Target, the antibiotic biosynthesis monooxygenase of Pseudomonas syringae (residues unprefixed): MSTQAKPIVLIAVLNAKTGKEAALKEALLALVEPTRAEPGNIEYVLFEKRDEAGTFYMRECFENQAALDAHVATAHYQQFAAVGGELFAQAPQLIFLDPVSD

Starting antibody Fv (heavy chain H: and light chain L:, each numbered sequentially): VH: QVQLVQSGSELKKPGASVRISCKASGYNITAYPTNWVRQAPGQGLEWMGWIKAGADKTTYAQAFTGRFVFSLDTSVNTAYLQINSLEAGDTAVYYCARIYGLFLNFFRYWGQGTLVTVSS VL: QSALTQPPSASGSPGQSVTISCTGTSSDVGENQSVSWYQQHPGSAPKLIIYENSQRPSGVPDRFSGSKSGNTASLTVSGLQAEDEADYYCSSYDESGSYVFGGGTKLTVL

Folding the sequences together gives this model.
């Protein structure tokens, strides 16, 4: 990690349309291993809310802005973008975070 | 590399129609909405609306419900803005724009703009 | 129509800092809304310089910074350079999929 570049840290909150819970989970899972293989990805972990099927959180960390740019440009991201929008009940919330602990 | 290339400038008379094209490369236009933005001479940016494939959705900002028509031709990866019954007040630069990513709803990519001049 | 209010102009000398405000309602600039900023030089398309209130796309110098507090977003340009002379627009995206732009601020470098 460069001492002059801050990592890009975010949590994405993703809610499936009624009846699309399994489809959204499958589409999100398909992103996990290819994203982790990106040189600039530090963390990419998918969670489903306990006792609330179809509500997901993706914890993401990229080395810097260039790494996030590269992620959005990947084939796996663009494949998700082509079909994923039909699966959400509402626009996902992206929560950008500053690390405050070591 | 994502790129949006628009058709050239147009000089039209009041009452005519014009169709502006926006050809995308580096991505499939079915993956993201195509947004249109107007900028009249010496004025600011004005969001006109967007069109996306699939559900055949279009959204027009209130001021643009009527004479302005968005369309797509996915076979040539191109979006279109048609303006019917042109008026002098339609003189402006028209931009197409695309968001950064599916959850990143900010216009990262812009066409170069198309100047439409409406004069008698 | 613009629901976001920006000062029509701002100015500074080379090396100084300038802050441009963008004020809206809670539905435009509030806690759940993200603000972007665009730079536009004469004759050119707008260029995204800030997204998600404070993030910079690749290629944007770190002397451009953004913040948001309450219903006001701010763009700060530090270490002003001649090339920073341009029009600056804020924009927001609401949950309905609609965008709004501020009226724009003309930044002059003296």
């Amino acid at each position: 990690m460069s001492t002059q570049a801050k990592p890009i840290v975010l949590i994405a909150v993703l809610n499936a349309k009624t009846g699309k819970e399994a489809a959204l989970k499958e589409a999100l899972l398909a992103l996990v291993e290819p994203t982790r293989a990106e040189p600039g990805n530090i963390e990419y972990v998918l969670f489903e809310k306990r006792d609330e099927a179809g509500t997901f959180y993706m914890r993401e960390c990229f080395e810097n802005q260039a790494a996030l740019d590269a992620h959005v440009a990947t084939a796996h991201y663009q494949q998700f973008a082509a079909v994923g929008g039909e699966l959400f009940a509402q626009a996902p919330q992206l929560i950008f975070l500053d690390p405050v602990s070591d | 590399q994502v790129q949006l290339v628009q058709s050239g400038s147009e000089l039209k008379k009041p009452g005519a129609s014009v169709r502006i094209s926006c050809k995308a490369s580096g991505y499939n236009i079915t993956a993201y909405p195509t947004n249109w933005v107007r900028q009249a001479p010496g004025q600011g940016l004005e969001w006109m609306g967007w069109i996306k494939a699939g559900a055949d959705k279009t959204t027009y900002a209130q001021a643009f419900t009527g004479r302005f028509v968005f369309s797509l031709d996915t076979s040539v990866n191109t979006a279109y803005l048609q303006i019917n019954s042109l008026e002098a007040g339609d003189t402006a630069v028209y931009y197409c724009a695309r968001i950064y990513g599916l959850f990143l709803n900010f216009f990262r990519y812009w066409g170069q703009g198309t100047l439409v001049t409406v004069s008698s | 129509q613009s629901a976001l209010t920006q000062p029509p102009s701002a100015s500074g000398s080379p090396g100084q800092s300038v802050t441009i405000s963008c004020t809206g309602t809670s539905s435009d600039v509030g806690e759940n809304q993200s603000v972007s900023w665009y730079q536009q030089h004469p004759g050119s398309a707008p260029k995204l310089i800030i997204y998600e209130n404070s993030q910079r796309p690749s290629g944007v110098p770190d002397r451009f910074s953004g913040s948001k507090s309450g219903n006001t977003a701010s763009l700060t340009v530090s270490g002003l350079q001649a090339e920073d002379e341009a029009d600056y627009y804020c924009s927001s995206y609401d949950e309905s999929g609609s965008y709004v732009f501020g009226g724009g601020t003309k930044l002059t470098v003296l």

All structures and binding outcomes here are computed predictions, and none has been measured in an experiment.

What does L:Q33->S do in CDR-L1, where the glutamine has no lasting contact with the target?

Prediction: Binding is expected to stay about the same. The serine makes no steady contact either, which probably explains the indifference, although H:L102 now rests against Y77. The starting antibody remains the working design.

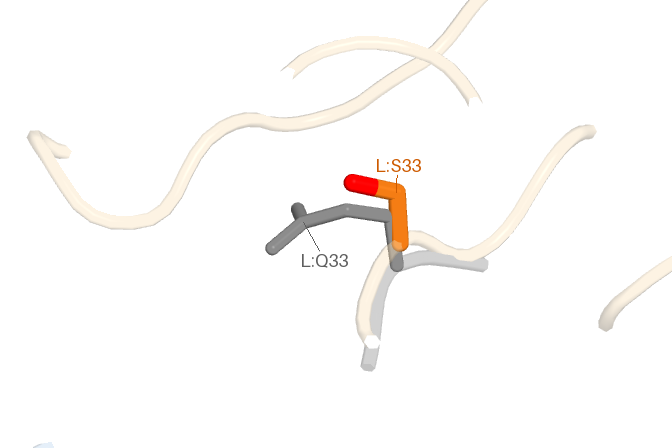
L:Q33->S, with no target residue near enough to draw; close-ups show the old side chain in gray, the new in orange and target residues in blue. Only one of the repeated predictions is pictured each time, with dashes for its possible hydrogen bonds; the text counts only contacts that most of the models share.

In CDR-L2, L:Q55 lies against F96. What follows from L:Q55->M?

Prediction: The mutation is predicted to strengthen binding and enters the working design. Methionine keeps the F96 contact and also reaches I8. Its flexible, nonpolar side chain probably suits these hydrophobic strand residues better than a polar amide does.

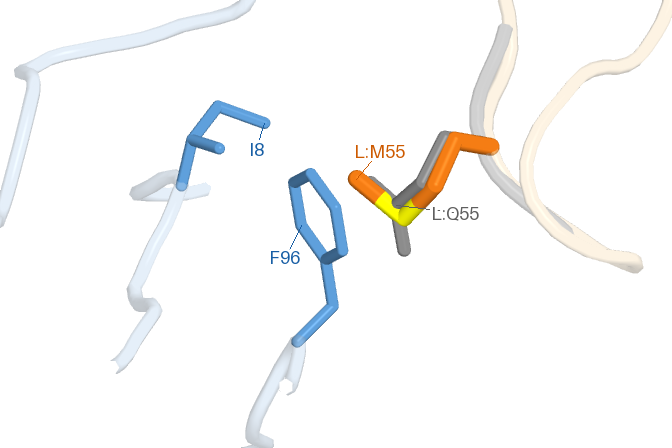
L:Q55->M beside target residues I8 and F96.

How does L:Y51->H fare, replacing a framework tyrosine that leans on Q65 and hydrogen-bonds to it?

Prediction: Modelled binding hardly changes, and the tyrosine stays. Histidine keeps the hydrogen bond without the packing, while H:Y100 trades its bond to Q65 for one to the L68 backbone. These changes may roughly cancel.

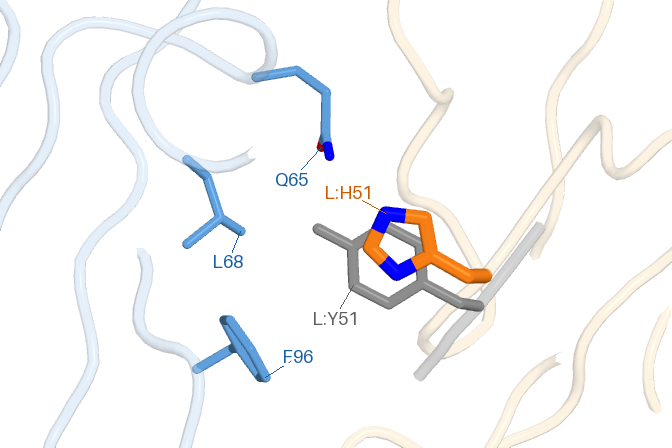
L:Y51->H with target residues Q65, L68 and F96.

In CDR-H3, H:Y100 hydrogen-bonds to Q65 and to the side chain and backbone of D69, and packs against L68, D69 and V72. What happens with H:Y100->G?

Prediction: This design is predicted to weaken binding greatly and is dropped. No reliable bound arrangement emerges. Glycine has neither a ring to cover the helix nor a hydroxyl for its polar groups, and it may also loosen the loop.

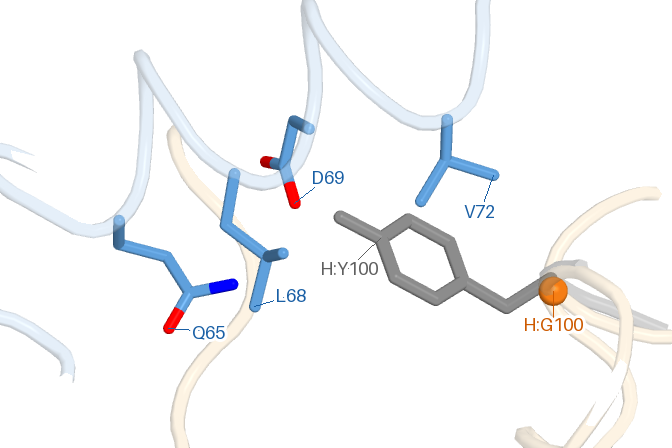
H:Y100->G with target residues Q65, L68, D69 and V72.

What comes of H:Y32->F/H:L104->Y, where the CDR-H1 tyrosine touches A81 and the CDR-H3 leucine touches L94?

Prediction: Together they are predicted to strengthen binding, and both are carried forward. H:F32 contacts Q78 as well as A81, and H:Y104 spans L68, V72 and L94. L:N32 gains a hydrogen bond to Q93 and L:E52 meets L94, while H:A31 leaves A82 and H:F103 leaves A91. The larger ring at H:104 may fill space between helix and strand, but neither mutation can be credited alone.

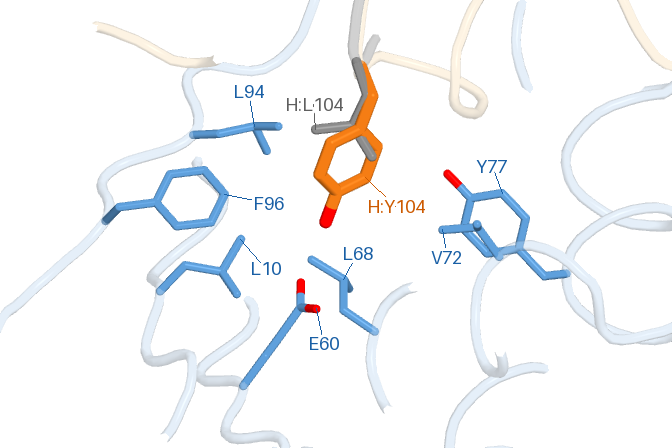
H:L104->Y among target residues including L68, V72, L94 and F96.

Does H:A55->T matter, at a CDR-H2 alanine with no consistent target contact?

Prediction: Computed binding is essentially unchanged, so the working design keeps alanine. Threonine only grazes E86, probably too lightly to help, and L:E52 loses its contact with L94.

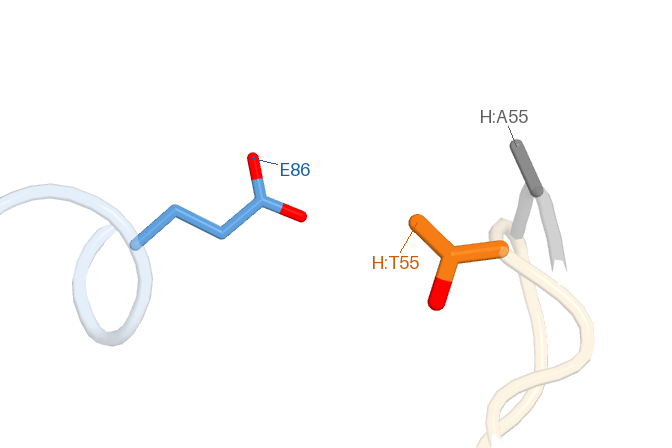
H:A55->T near target residue E86.

What about H:I29->F/H:T30->A/L:G97->L? In CDR-H1, H:T30 just brushes A82 and H:I29 has no steady contact; nor does L:G97 in CDR-L3.

Prediction: Stronger binding is predicted, and this becomes the working design. H:F29 still lacks a steady contact, while H:A30 only skims A82 and L:L97 skims A91. Elsewhere, the H:N28 backbone hydrogen-bonds to Q78, H:A31 packs against A81, and H:K52 bonds to the A82 backbone. The benefit may come indirectly from loop positioning, with each mutation's share unknown.

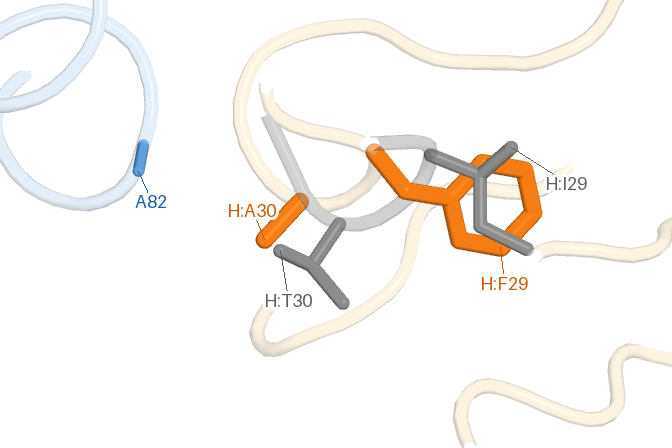
H:I29->F/H:T30->A near target residue A82.

H:A31 in CDR-H1 sits against Q78, A81 and A82, while in CDR-L2, L:P57 grazes Q65 and L:S58 hydrogen-bonds to D69. What does H:A31->G/L:P57->R/L:S58->D do?

Prediction: The trio is predicted to weaken binding sharply and is discarded. The antibody cannot be placed on the target with confidence. Aspartate beside D69 could cause charge repulsion, and glycine gives up a packing methyl group, but the effects cannot be separated.

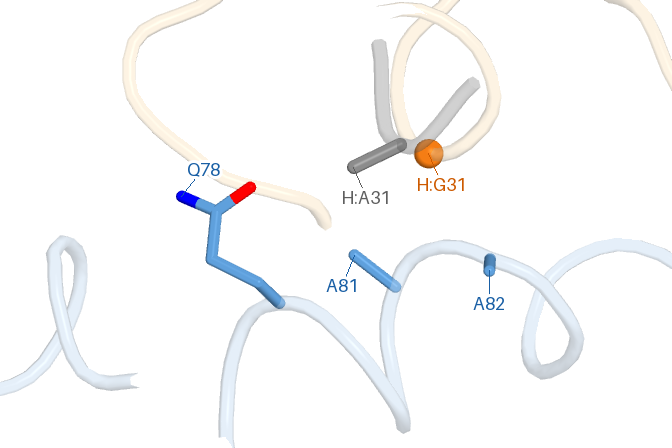
H:A31->G with target residues Q78, A81 and A82.

How does H:K52->Y/H:Y104->I/L:S58->N compare? H:K52 in CDR-H2 hydrogen-bonds to the A82 backbone, H:Y104 contacts L68, V72, L94 and F96, and L:S58 bonds to D69.

Prediction: Binding is predicted to weaken, so the working design stands. H:Y52 bonds to the A81 backbone and touches G85, but H:I104 retains only L94, and L:N58 scarcely reaches Q65 and D69. H:F32 also loses A81, and H:L102 loses F80. The lost packing and D69 bond plausibly outweigh the gains.

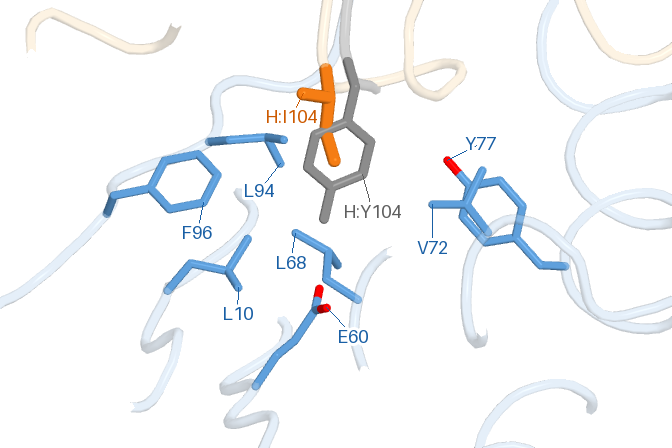
H:Y104->I among target residues including L68, V72, L94 and F96.

L:L97 makes only glancing contact with A91. What is the effect of L:L97->V?

Prediction: Valine is predicted to strengthen binding and joins the working design. It has no steady contact itself, but nearby L:E95 gains a hydrogen bond to the A91 backbone, while H:F103 loses L14, F80 and L94. A smaller side chain may let CDR-L3 settle differently, though the contacts do not clearly explain the gain.

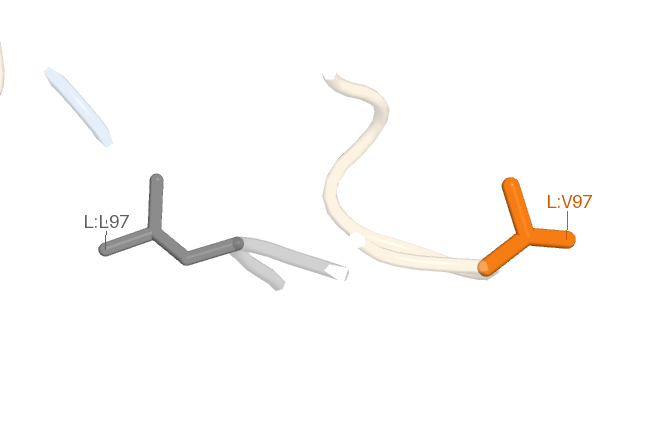
L:L97->V, with the old binder laid onto the new pose and no target residue near enough to draw.

What does H:Y100->T do, given that the tyrosine still bonds to Q65 and D69 and lies across L68, D69 and V72?

Prediction: Much weaker binding is expected, and the tyrosine is retained. The complex has no dependable geometry. Threonine offers a hydroxyl, but its side chain is probably too short to reach the same partners or cover the helix.

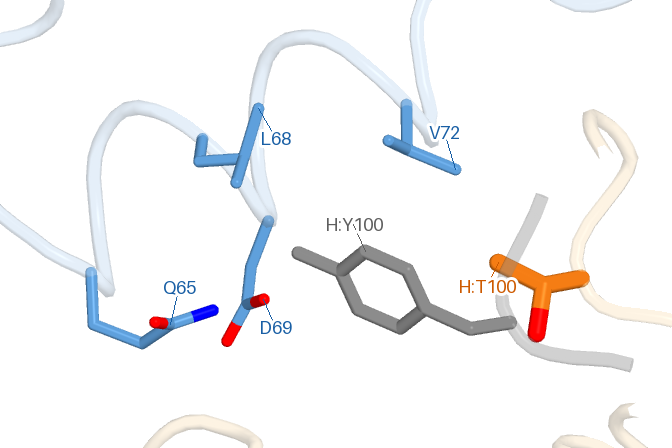
H:Y100->T with target residues Q65, L68, D69 and V72.

And what does H:Y100->H do, starting from those same contacts?

Prediction: Histidine is also predicted to weaken binding severely, with no trustworthy placement, and is set aside. Its smaller, more polar ring apparently cannot supply tyrosine's combination of broad packing and a far-reaching hydroxyl.

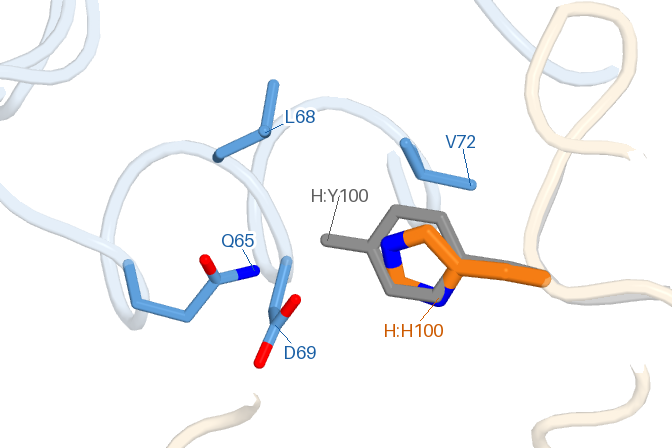
H:Y100->H with target residues Q65, L68, D69 and V72.

H:A31 touches Q78, and L:E52 in CDR-L2 touches F96. H:L102 in CDR-H3 nestles against Y77, F80 and A81, its backbone hydrogen-bonded to Y77. What results from H:A31->H/H:L102->Y/L:E52->K?

Prediction: Modelled binding weakens greatly, and none of the mutations is kept. No convincing complex forms. Bulkier residues at H:31 and H:102 may crowd the helix, and the charge reversal at L:52 may contribute, but the cause is not isolated.

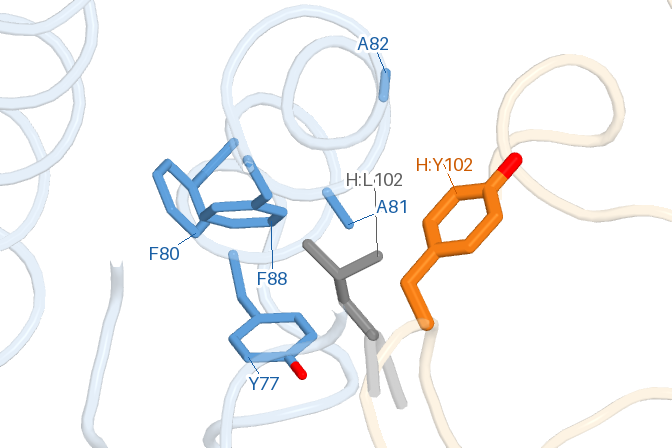
H:L102->Y with target residues Y77, F80, A81, A82 and F88.

In the working design, H:Y104 rests on L94 and F96. How does H:Y104->P turn out?

Prediction: A large loss in binding is predicted, so the tyrosine stays. Proline merely brushes A91 and P92. H:A31 shifts from Q78 to A82, and H:K52 loses its bonds to the A81 and A82 backbones, although H:L102 gains F88 and H:F103 gains L94. Besides removing the aromatic ring from the strand, proline probably reshapes CDR-H3.

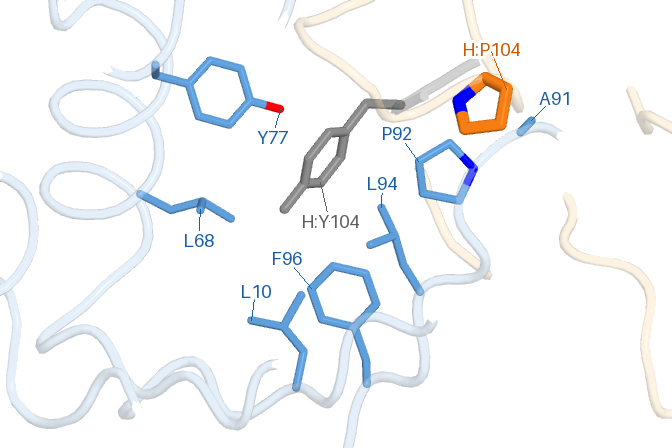
H:Y104->P among target residues including A91, P92, L94 and F96.

What happens in CDR-H1 with H:Y27->N/H:A31->K, where the tyrosine lightly touches Q78 and the alanine packs against it?

Prediction: The pair is predicted to weaken binding greatly and is not adopted. H:N27 has no steady contact, and H:K31 lies against A82. Hydrogen bonds vanish from H:N28 to Q78 and from H:K52 to the A81 and A82 backbones. The long lysine may displace the loop, or the lost tyrosine may have supported its shape.

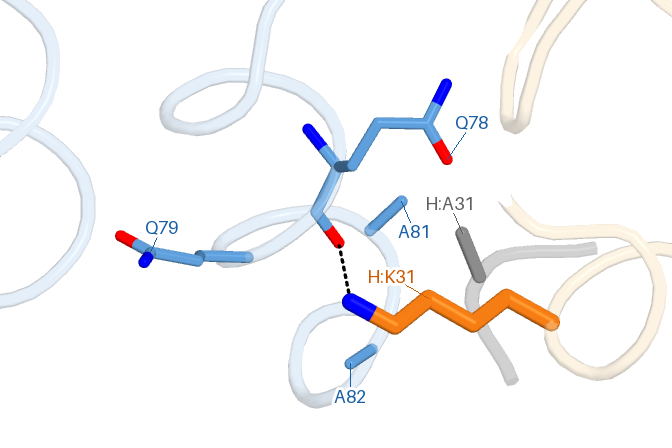
H:A31->K with target residues Q78, Q79, A81 and A82.

H:F32 packs against Y77, Q78 and A81. Where does H:F32->Q lead?

Prediction: Binding is computed to weaken steeply, leaving the working design as it is. Glutamine hydrogen-bonds to Q78 and L:E52 gains L94, but H:N28 and H:A31 stop packing against Q78, and H:K52 loses its bond to the A81 backbone. The polar contact seems a poor substitute for a ring against this helix.

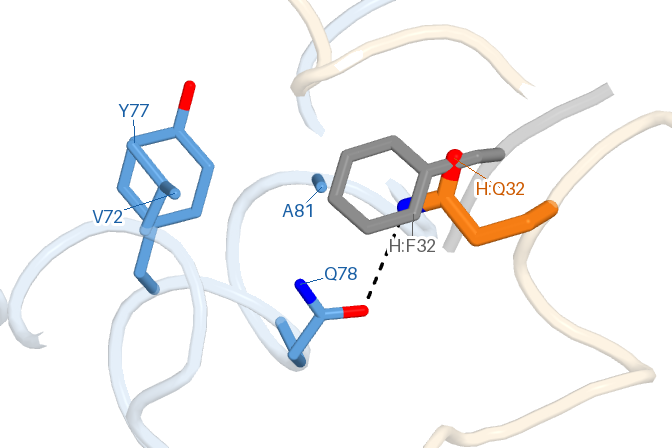
H:F32->Q with target residues V72, Y77, Q78 and A81.

Which design is best overall?

The one carrying H:I29->F/H:T30->A/H:Y32->F/H:L104->Y/L:Q55->M/L:G97->V is predicted to bind far more strongly than the start, with a confidently modelled interface.

Its sequence: VH: QVQLVQSGSELKKPGASVRISCKASGYNFAAFPTNWVRQAPGQGLEWMGWIKAGADKTTYAQAFTGRFVFSLDTSVNTAYLQINSLEAGDTAVYYCARIYGLFYNFFRYWGQGTLVTVSS VL: QSALTQPPSASGSPGQSVTISCTGTSSDVGENQSVSWYQQHPGSAPKLIIYENSMRPSGVPDRFSGSKSGNTASLTVSGLQAEDEADYYCSSYDESVSYVFGGGTKLTVL

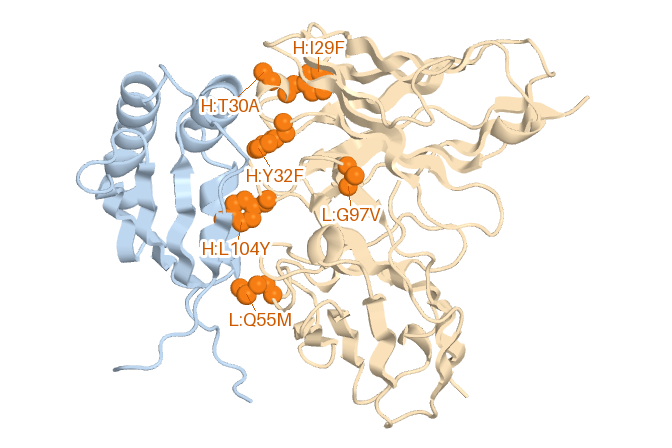
The whole final complex, with the target pale blue, the binder pale orange and side chains that differ from the start as orange spheres.

What does this target want from a binder?

The predictions favor an aromatic, hydrophobic CDR-H3. Tyrosine at H:100 packs and hydrogen-bonds along Q65, L68, D69 and V72, and tyrosine at H:104 covers L94 and F96. Between them, H:L102 meets Y77, F80 and A81, and H:F103 meets F88, A91 and P92, though neither is varied alone.

Around this core, they favor phenylalanine at H:32 against Y77, Q78 and A81, methionine at L:55 against I8 and F96, and valine over leucine at L:97. Hydrogen bonds from H:N28, H:K52, L:Y51, L:S58 and L:E95 complete the modelled interface.

The predictions argue against smaller residues at H:100, proline at H:104 and a polar amide at H:32. Less certainly, since the evidence comes from combined mutations, they favor leaving H:A31, H:L102 and L:S58 as they are and keeping negative charge away from D69.